Fitting a helical minibinder to a DUF4326 domain-containing protein

How can a pair of helices complement a surface that mixes charged side chains, aromatic rings and exposed loop backbone? This site on a DUF4326 domain-containing protein poses that problem to an 88-residue minibinder. None of these binders has been made or assayed; their structures and binding effects are predictions.

Target sequence: MSETTVVNKYHKLPYDIYIGRGSKWGNPFSHMSNTKAQFKVDTREEAIEKYREWIMTQQHLLDSLHELEGKTLCCFCKPRACHGDVLIELINKKQKGGI

Starting binder sequence: SMFRLAFRKARTLPVEEAIDYVLEFMIATQLEIEKMNVNSRDKEMVHDLIHLMVMTLEKTKSSREKRRLLIEYLERFRRLVKEVRANQ

In silico complex, binder last:
């Protein structure tokens, strides 16, 4: 069974799907200054938790999770945590019949 | 420290090669810091500074301005890394 993983674009590793800002998977919440994210939050952890809450209201994204299964996802976060980790959690739940 | 070499490359290589060299150097340094017993805030600042540099350089069209910014960010990175290492 293929595992879904996340890599950092700057690490120059092969990837299949970009999930960062500009893609439909992008996190609208960001702790970074000078970001074009819709919502500023205080910490990376808060941005991730807000994304978790937000994506559960986005049925079109939930319906599209199969696109990410078994893929290498790309953002700018690793080795730090990010919304890609949330996507992996949701994919795992879906494979077990959850969402 | 490898910072002296990084500054020399930033000043002397063709600008796109200089960016690639400095970025690789910064990423290697960040990965070392991620393994250190330092607080998460310091690790976060190091990560975010690298990301901010790349976003800024991607918006910059002039090679001369790219080089100026590259050197500026490398100096900011050096100061941050020195502070982070001193806090260990």
């Amino acid at each position: 069974m293929s595992e879904t993983t996340v890599v950092n674009k700057y690490h120059k590793l092969p990837y299949d799907i970009y999930i960062g800002r500009g893609s439909k998977w992008g996190n609208p919440f960001s702790h970074m200054s000078n970001t074009k994210a819709q919502f500023k939050v205080d910490t990376r952890e808060e941005a991730i938790e807000k994304y978790r809450e937000w994506i559960m209201t986005q049925q079109h994204l939930l319906d599209s999770l199969h696109e990410l299964e078994g893929k290498t996802l790309c953002c700018f976060c690793k080795p730090r945590a990010c919304h890609g980790d949330v996507l992996i959690e949701l994919i795992n739940k879906k494979q077990k019949g959850g969402i | 420290s490898m910072f002296r070499l990084a500054f020399r490359k930033a000043r002397t290589l063709p600008v796109e090669e200089a960016i690639d060299y400095v970025l690789e150097f910064m990423i290697a340094t960040q990965l070392e810091i991620e393994k250190m017993n330092v607080n998460s805030r310091d690790k976060e600042m190091v990560h975010d500074l690298i990301h901010l540099m790349v976003m800024t350089l991607e918006k910059t069209k002039s090679s001369r301005e790219k080089r100026r910014l590259l050197i500026e960010y490398l100096e900011r990175f050096r100061r941050l890394v020195k502070e982070v290492r001193a806090n260990q």

Each mutant is compared with the working design, the best so far, and its swaps carry forward only if it ranks higher. All swaps are in the binder.

What follows from combining L31Q in helix 2 with D48N in helix 3? The mutant ranks lower. Beforehand, L31 rests against target P79, while D48 meets target H31 and M32, hydrogen-bonding to the histidine, and pairs with target R44. Losing either hydrophobic contact or charge could matter, but the mutant cannot be placed reliably and neither swap is isolated.

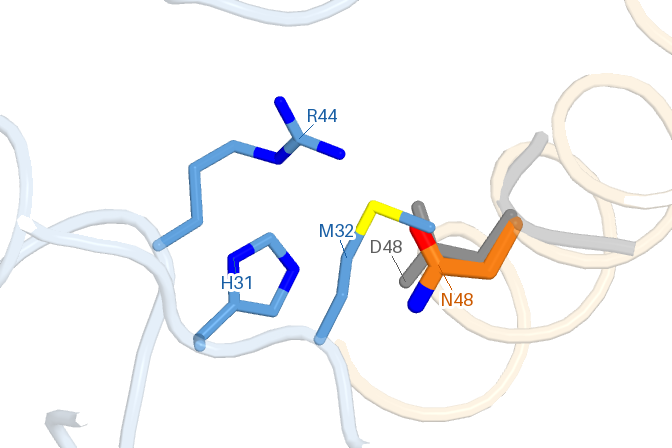
D48N is shown with the old side chain gray, the new one orange, and target H31, M32 and R44 blue. Only one of the repeated predictions is pictured each time, with dashes for its possible hydrogen bonds; the text goes by what most predictions agree on, which may be fewer bonds.

What does L23K do in helix 2? It is predicted to be tolerated, with no gain. Leucine only grazes target Y10, and lysine finds no lasting partner. A salt bridge appears between binder E24 and target K12 without lifting the rank, so L23 stays.

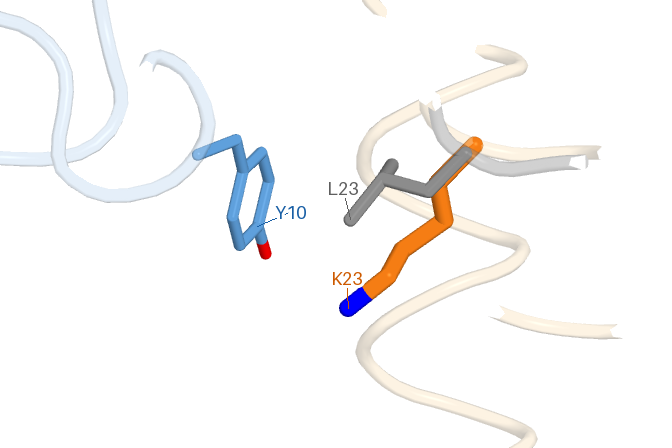
L23K is shown beside target Y10.

How do Q30V and E34D fare together in helix 2? The rank is about unchanged. Both original residues lean on target P79, and E34 forms a salt bridge with target R80. The mutant's placement is uncertain, so whether the shorter side chains preserve these contacts is unknown.

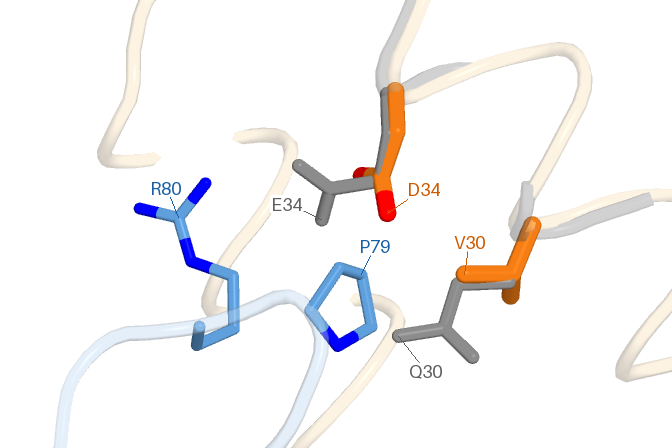
Q30V and E34D are overlaid on the earlier design's pose, near target P79 and R80.

What about D48H alone? This swap is predicted to destabilize the complex. A bulkier, mostly neutral ring probably cannot reproduce aspartate's hydrogen bond to target H31 and attraction to target R44, though no dependable pose confirms this.

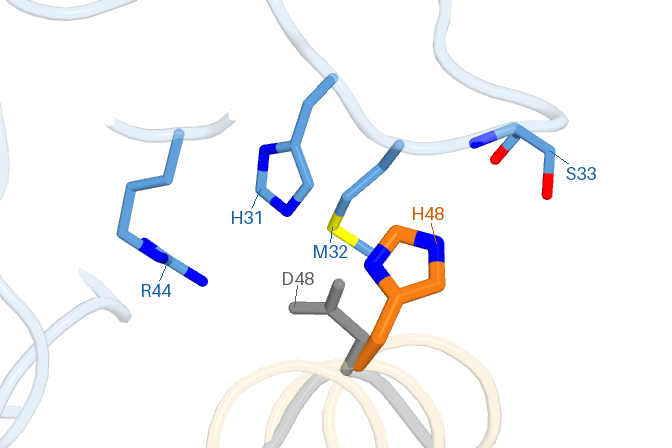
D48H is overlaid on the earlier design's pose, with target H31, M32, S33 and R44.

How does helix 3 take S40E? The swap is predicted to be advantageous and joins the working design. Serine's hydrogen bond to target R80 becomes a salt bridge, and binder E34 now also lies against that arginine. A carboxylate plausibly suits its positive charge better than a hydroxyl does.

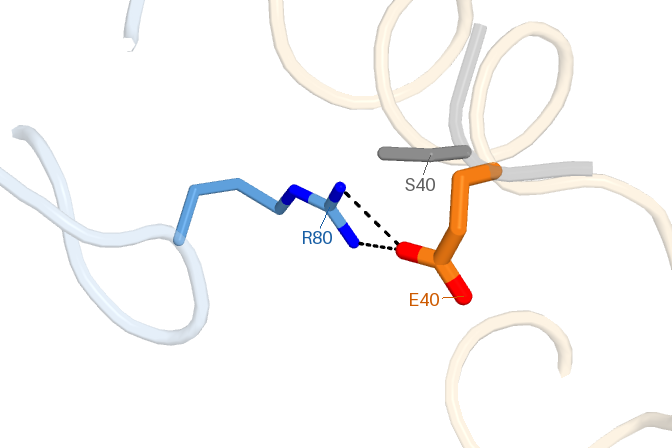
S40E appears with target R80.

What happens with E24K in helix 2 plus E44D in helix 3? The mutant ranks far higher, and both swaps carry forward. Position 24 has no lasting target contact before or after. D44 keeps the salt bridges to target R44 and R80, loses the hydrogen bond to target H31, and sits near the like-charged target E45. Binder I50 gains contact with target Y10, binder K43 meets R80 despite their shared charge, and binder H47 loses its hydrogen bond to R44. The shorter acid may let the helix seat better, but these mixed changes do not clearly explain the gain, and neither swap can be credited alone.

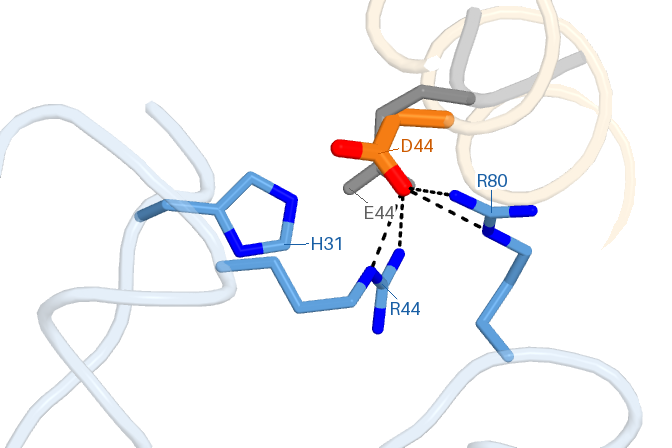
E44D is drawn with target H31, R44 and R80.

What is the effect of I27H in helix 2? It is predicted to be damaging. Like isoleucine, histidine touches target Y10 and H11, and it adds a hydrogen bond to H11, while binder I50 loses contact with Y10. The new bond may not repay the cost of taking a polar ring out of water.

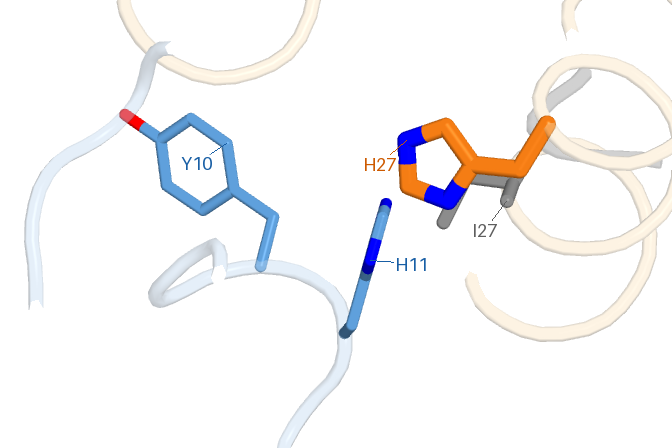
I27H is shown near target Y10 and H11.

Where does H47F, in helix 3, rank? It falls far lower. Histidine hydrogen-bonds to the backbone of target F76 and C77 and nestles against target C77 and R80. Phenylalanine keeps that packing and extends it to target R44 and P79, but its ring cannot make the backbone bonds, the likely reason for the drop. Binder L23 and K43 also lose their contacts, although binder L52 reaches target N34.

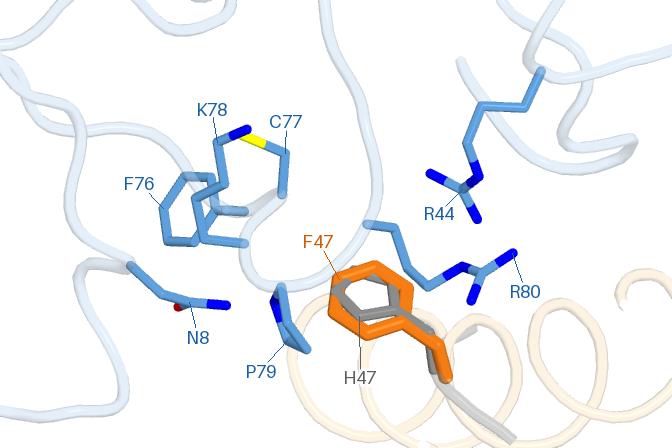
H47F is drawn among target N8, R44 and F76 through R80.

What does V54M bring to helix 3? It is predicted to stabilize the complex and is kept. Both side chains touch target Y10, but with methionine present, binder E58 also meets the tyrosine and hydrogen-bonds to it, while binder I27 and I50 let go of it. The longer, flexible chain may allow a better arrangement around the ring.

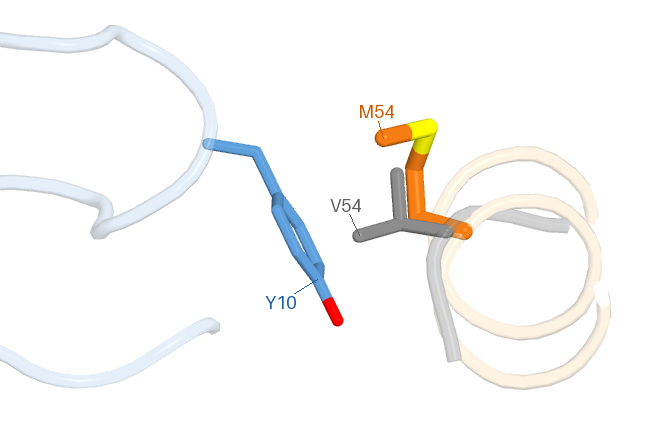
V54M appears beside target Y10.

How does I27P compare? A large destabilization is predicted. Proline still touches target H11, but binder E58 loses its hydrogen bond to target Y10, and binder E40 loses a salt bridge that the working design now makes with target R44. Lacking a backbone amide hydrogen, proline probably distorts helix 2.

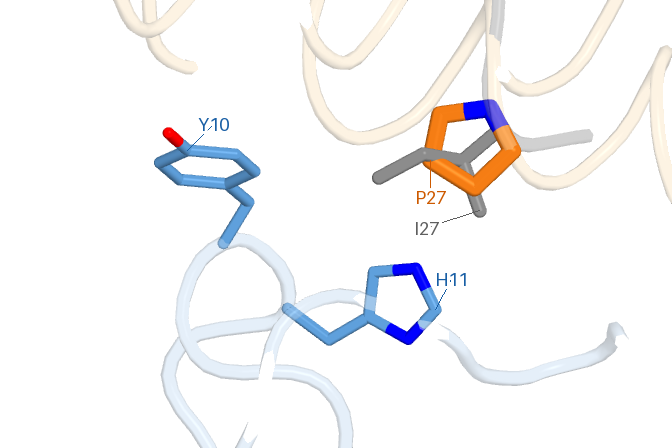
I27P is shown with target Y10 and H11.

What comes of D44Y? It is predicted to be highly damaging. Tyrosine lies against target R44, E45 and R80 and hydrogen-bonds to E45, but forfeits aspartate's salt bridges to the arginines. Binder D48 replaces E40 as a partner for R44. Added surface apparently cannot substitute for negative charge here.

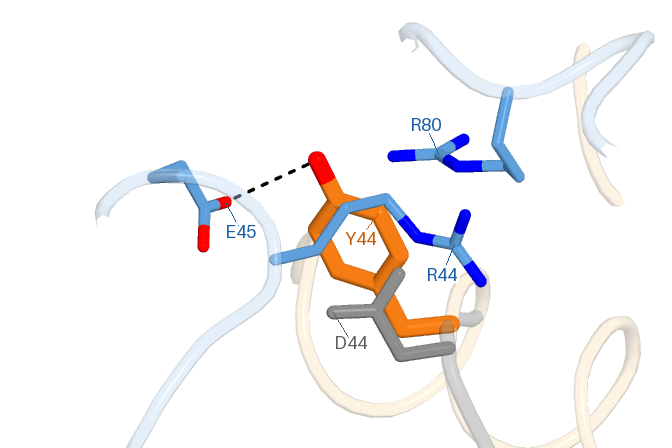
D44Y is drawn with target R44, E45 and R80.

What if Q30M accompanies M54W? The pair ranks far lower. M30 retains contact with target P79, and W54 spreads from target Y10 to F76. Binder I27 and I50 regain Y10, but binder H51 loses it, and binder E40 no longer pairs with target R44. Tryptophan may crowd this patch, though Q30M could share the blame.

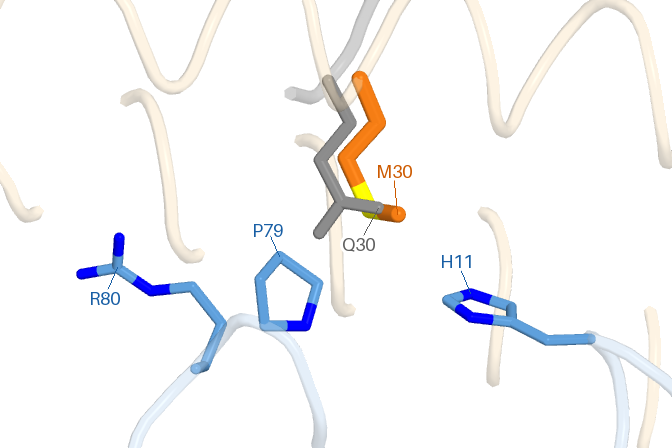
Q30M appears near target H11, P79 and R80.

How does the complex respond to E40D? The swap is predicted to be neutral, so E40 stays. Aspartate gives up the salt bridge to target R44 but holds the one to target R80. Together with the serine comparison, this suggests that pairing with R80 matters more than side-chain length.

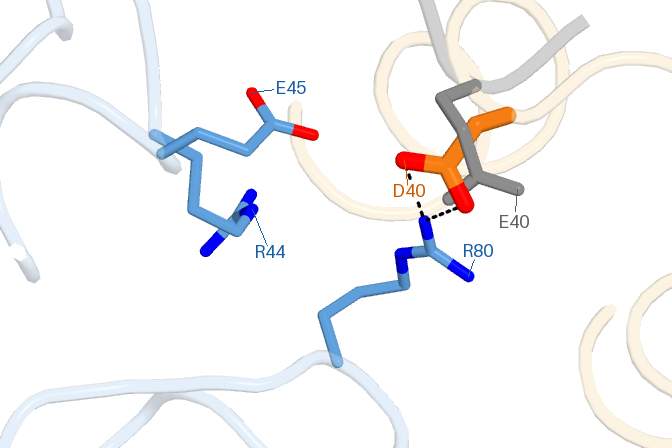
E40D is shown beside target R44, E45 and R80.

Where does L23I land? It ranks lower. Either isomer merely brushes target Y10, yet binder E58 loses its hydrogen bond to that tyrosine. The contacts at position 23 itself do not explain the result.

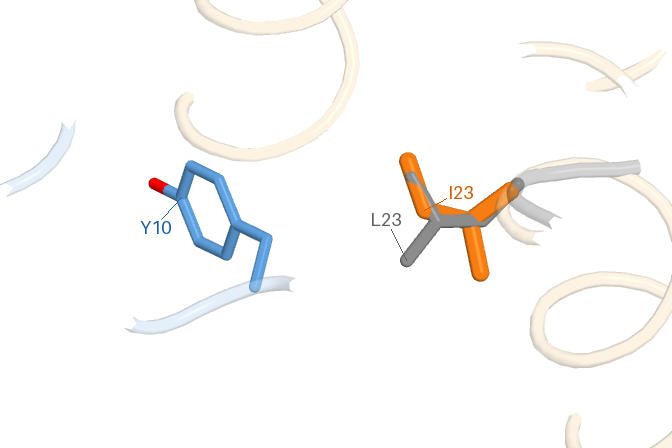
L23I is drawn with target Y10.

What does E34W do? It is predicted to destabilize the complex greatly. Tryptophan still lies against target P79 and R80 but cannot form glutamate's salt bridge to R80. Binder L31 also leaves P79, and binder D44 no longer presses against target R44, suggesting that bulk compounds the loss of charge.

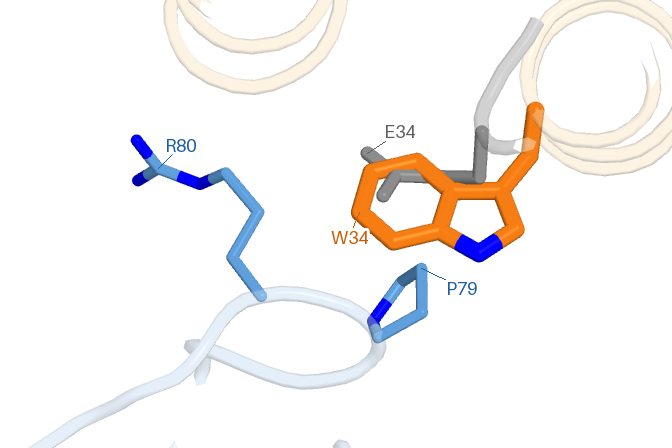
E34W appears with target P79 and R80.

And E34D on its own? This mutant ranks lower. Aspartate keeps the contact with target P79 and the salt bridge to target R80, but stops resting against the arginine. Glutamate's reach seems useful in this working design; the earlier neutral result involved Q30V, a different background and an uncertain pose.

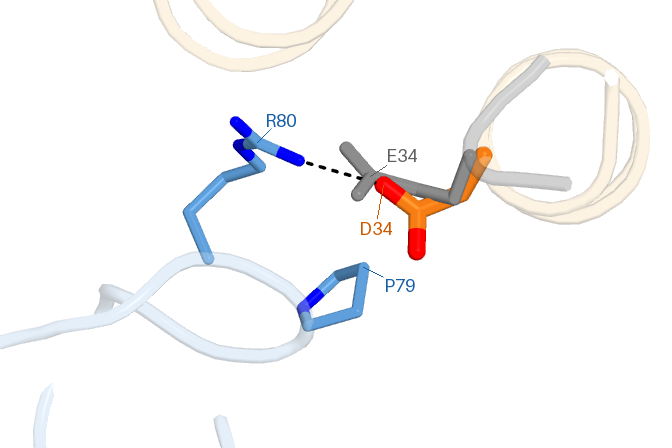
E34D is shown near target P79 and R80.

The best design overall carries E24K, S40E, E44D and V54M, and ranks far higher than the start, with a confidently modelled interface.

Final binder sequence: SMFRLAFRKARTLPVEEAIDYVLKFMIATQLEIEKMNVNERDKDMVHDLIHLMMMTLEKTKSSREKRRLLIEYLERFRRLVKEVRANQ

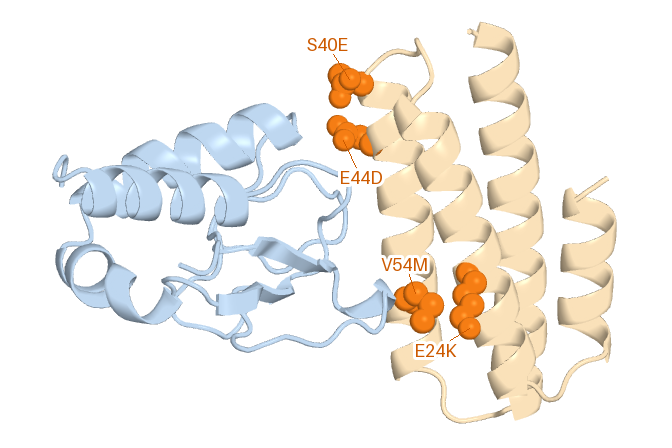
The final complex shows the target in pale blue, the binder in pale orange, and side chains that differ from the start as orange spheres.

What, then, does this target want? The predictions favor acids facing its R44 and R80: glutamate at binder position 34, either acid at 40, and aspartate at 44, whose edge over glutamate is seen only alongside E24K. They favor histidine at 47 for bonding to the target's loop backbone, and aspartate at 48 beside target H31. Around this polar center, binder Q30 and L31 cover target P79, isoleucine at 27 meets target H11, and a flexible methionine at 54 joins binder H51 and E58 around target Y10. They disfavor large aromatics in place of the polar residues at 34, 44 and 47, histidine at 27 or 48, isoleucine at 23, and proline within helix 2 at 27.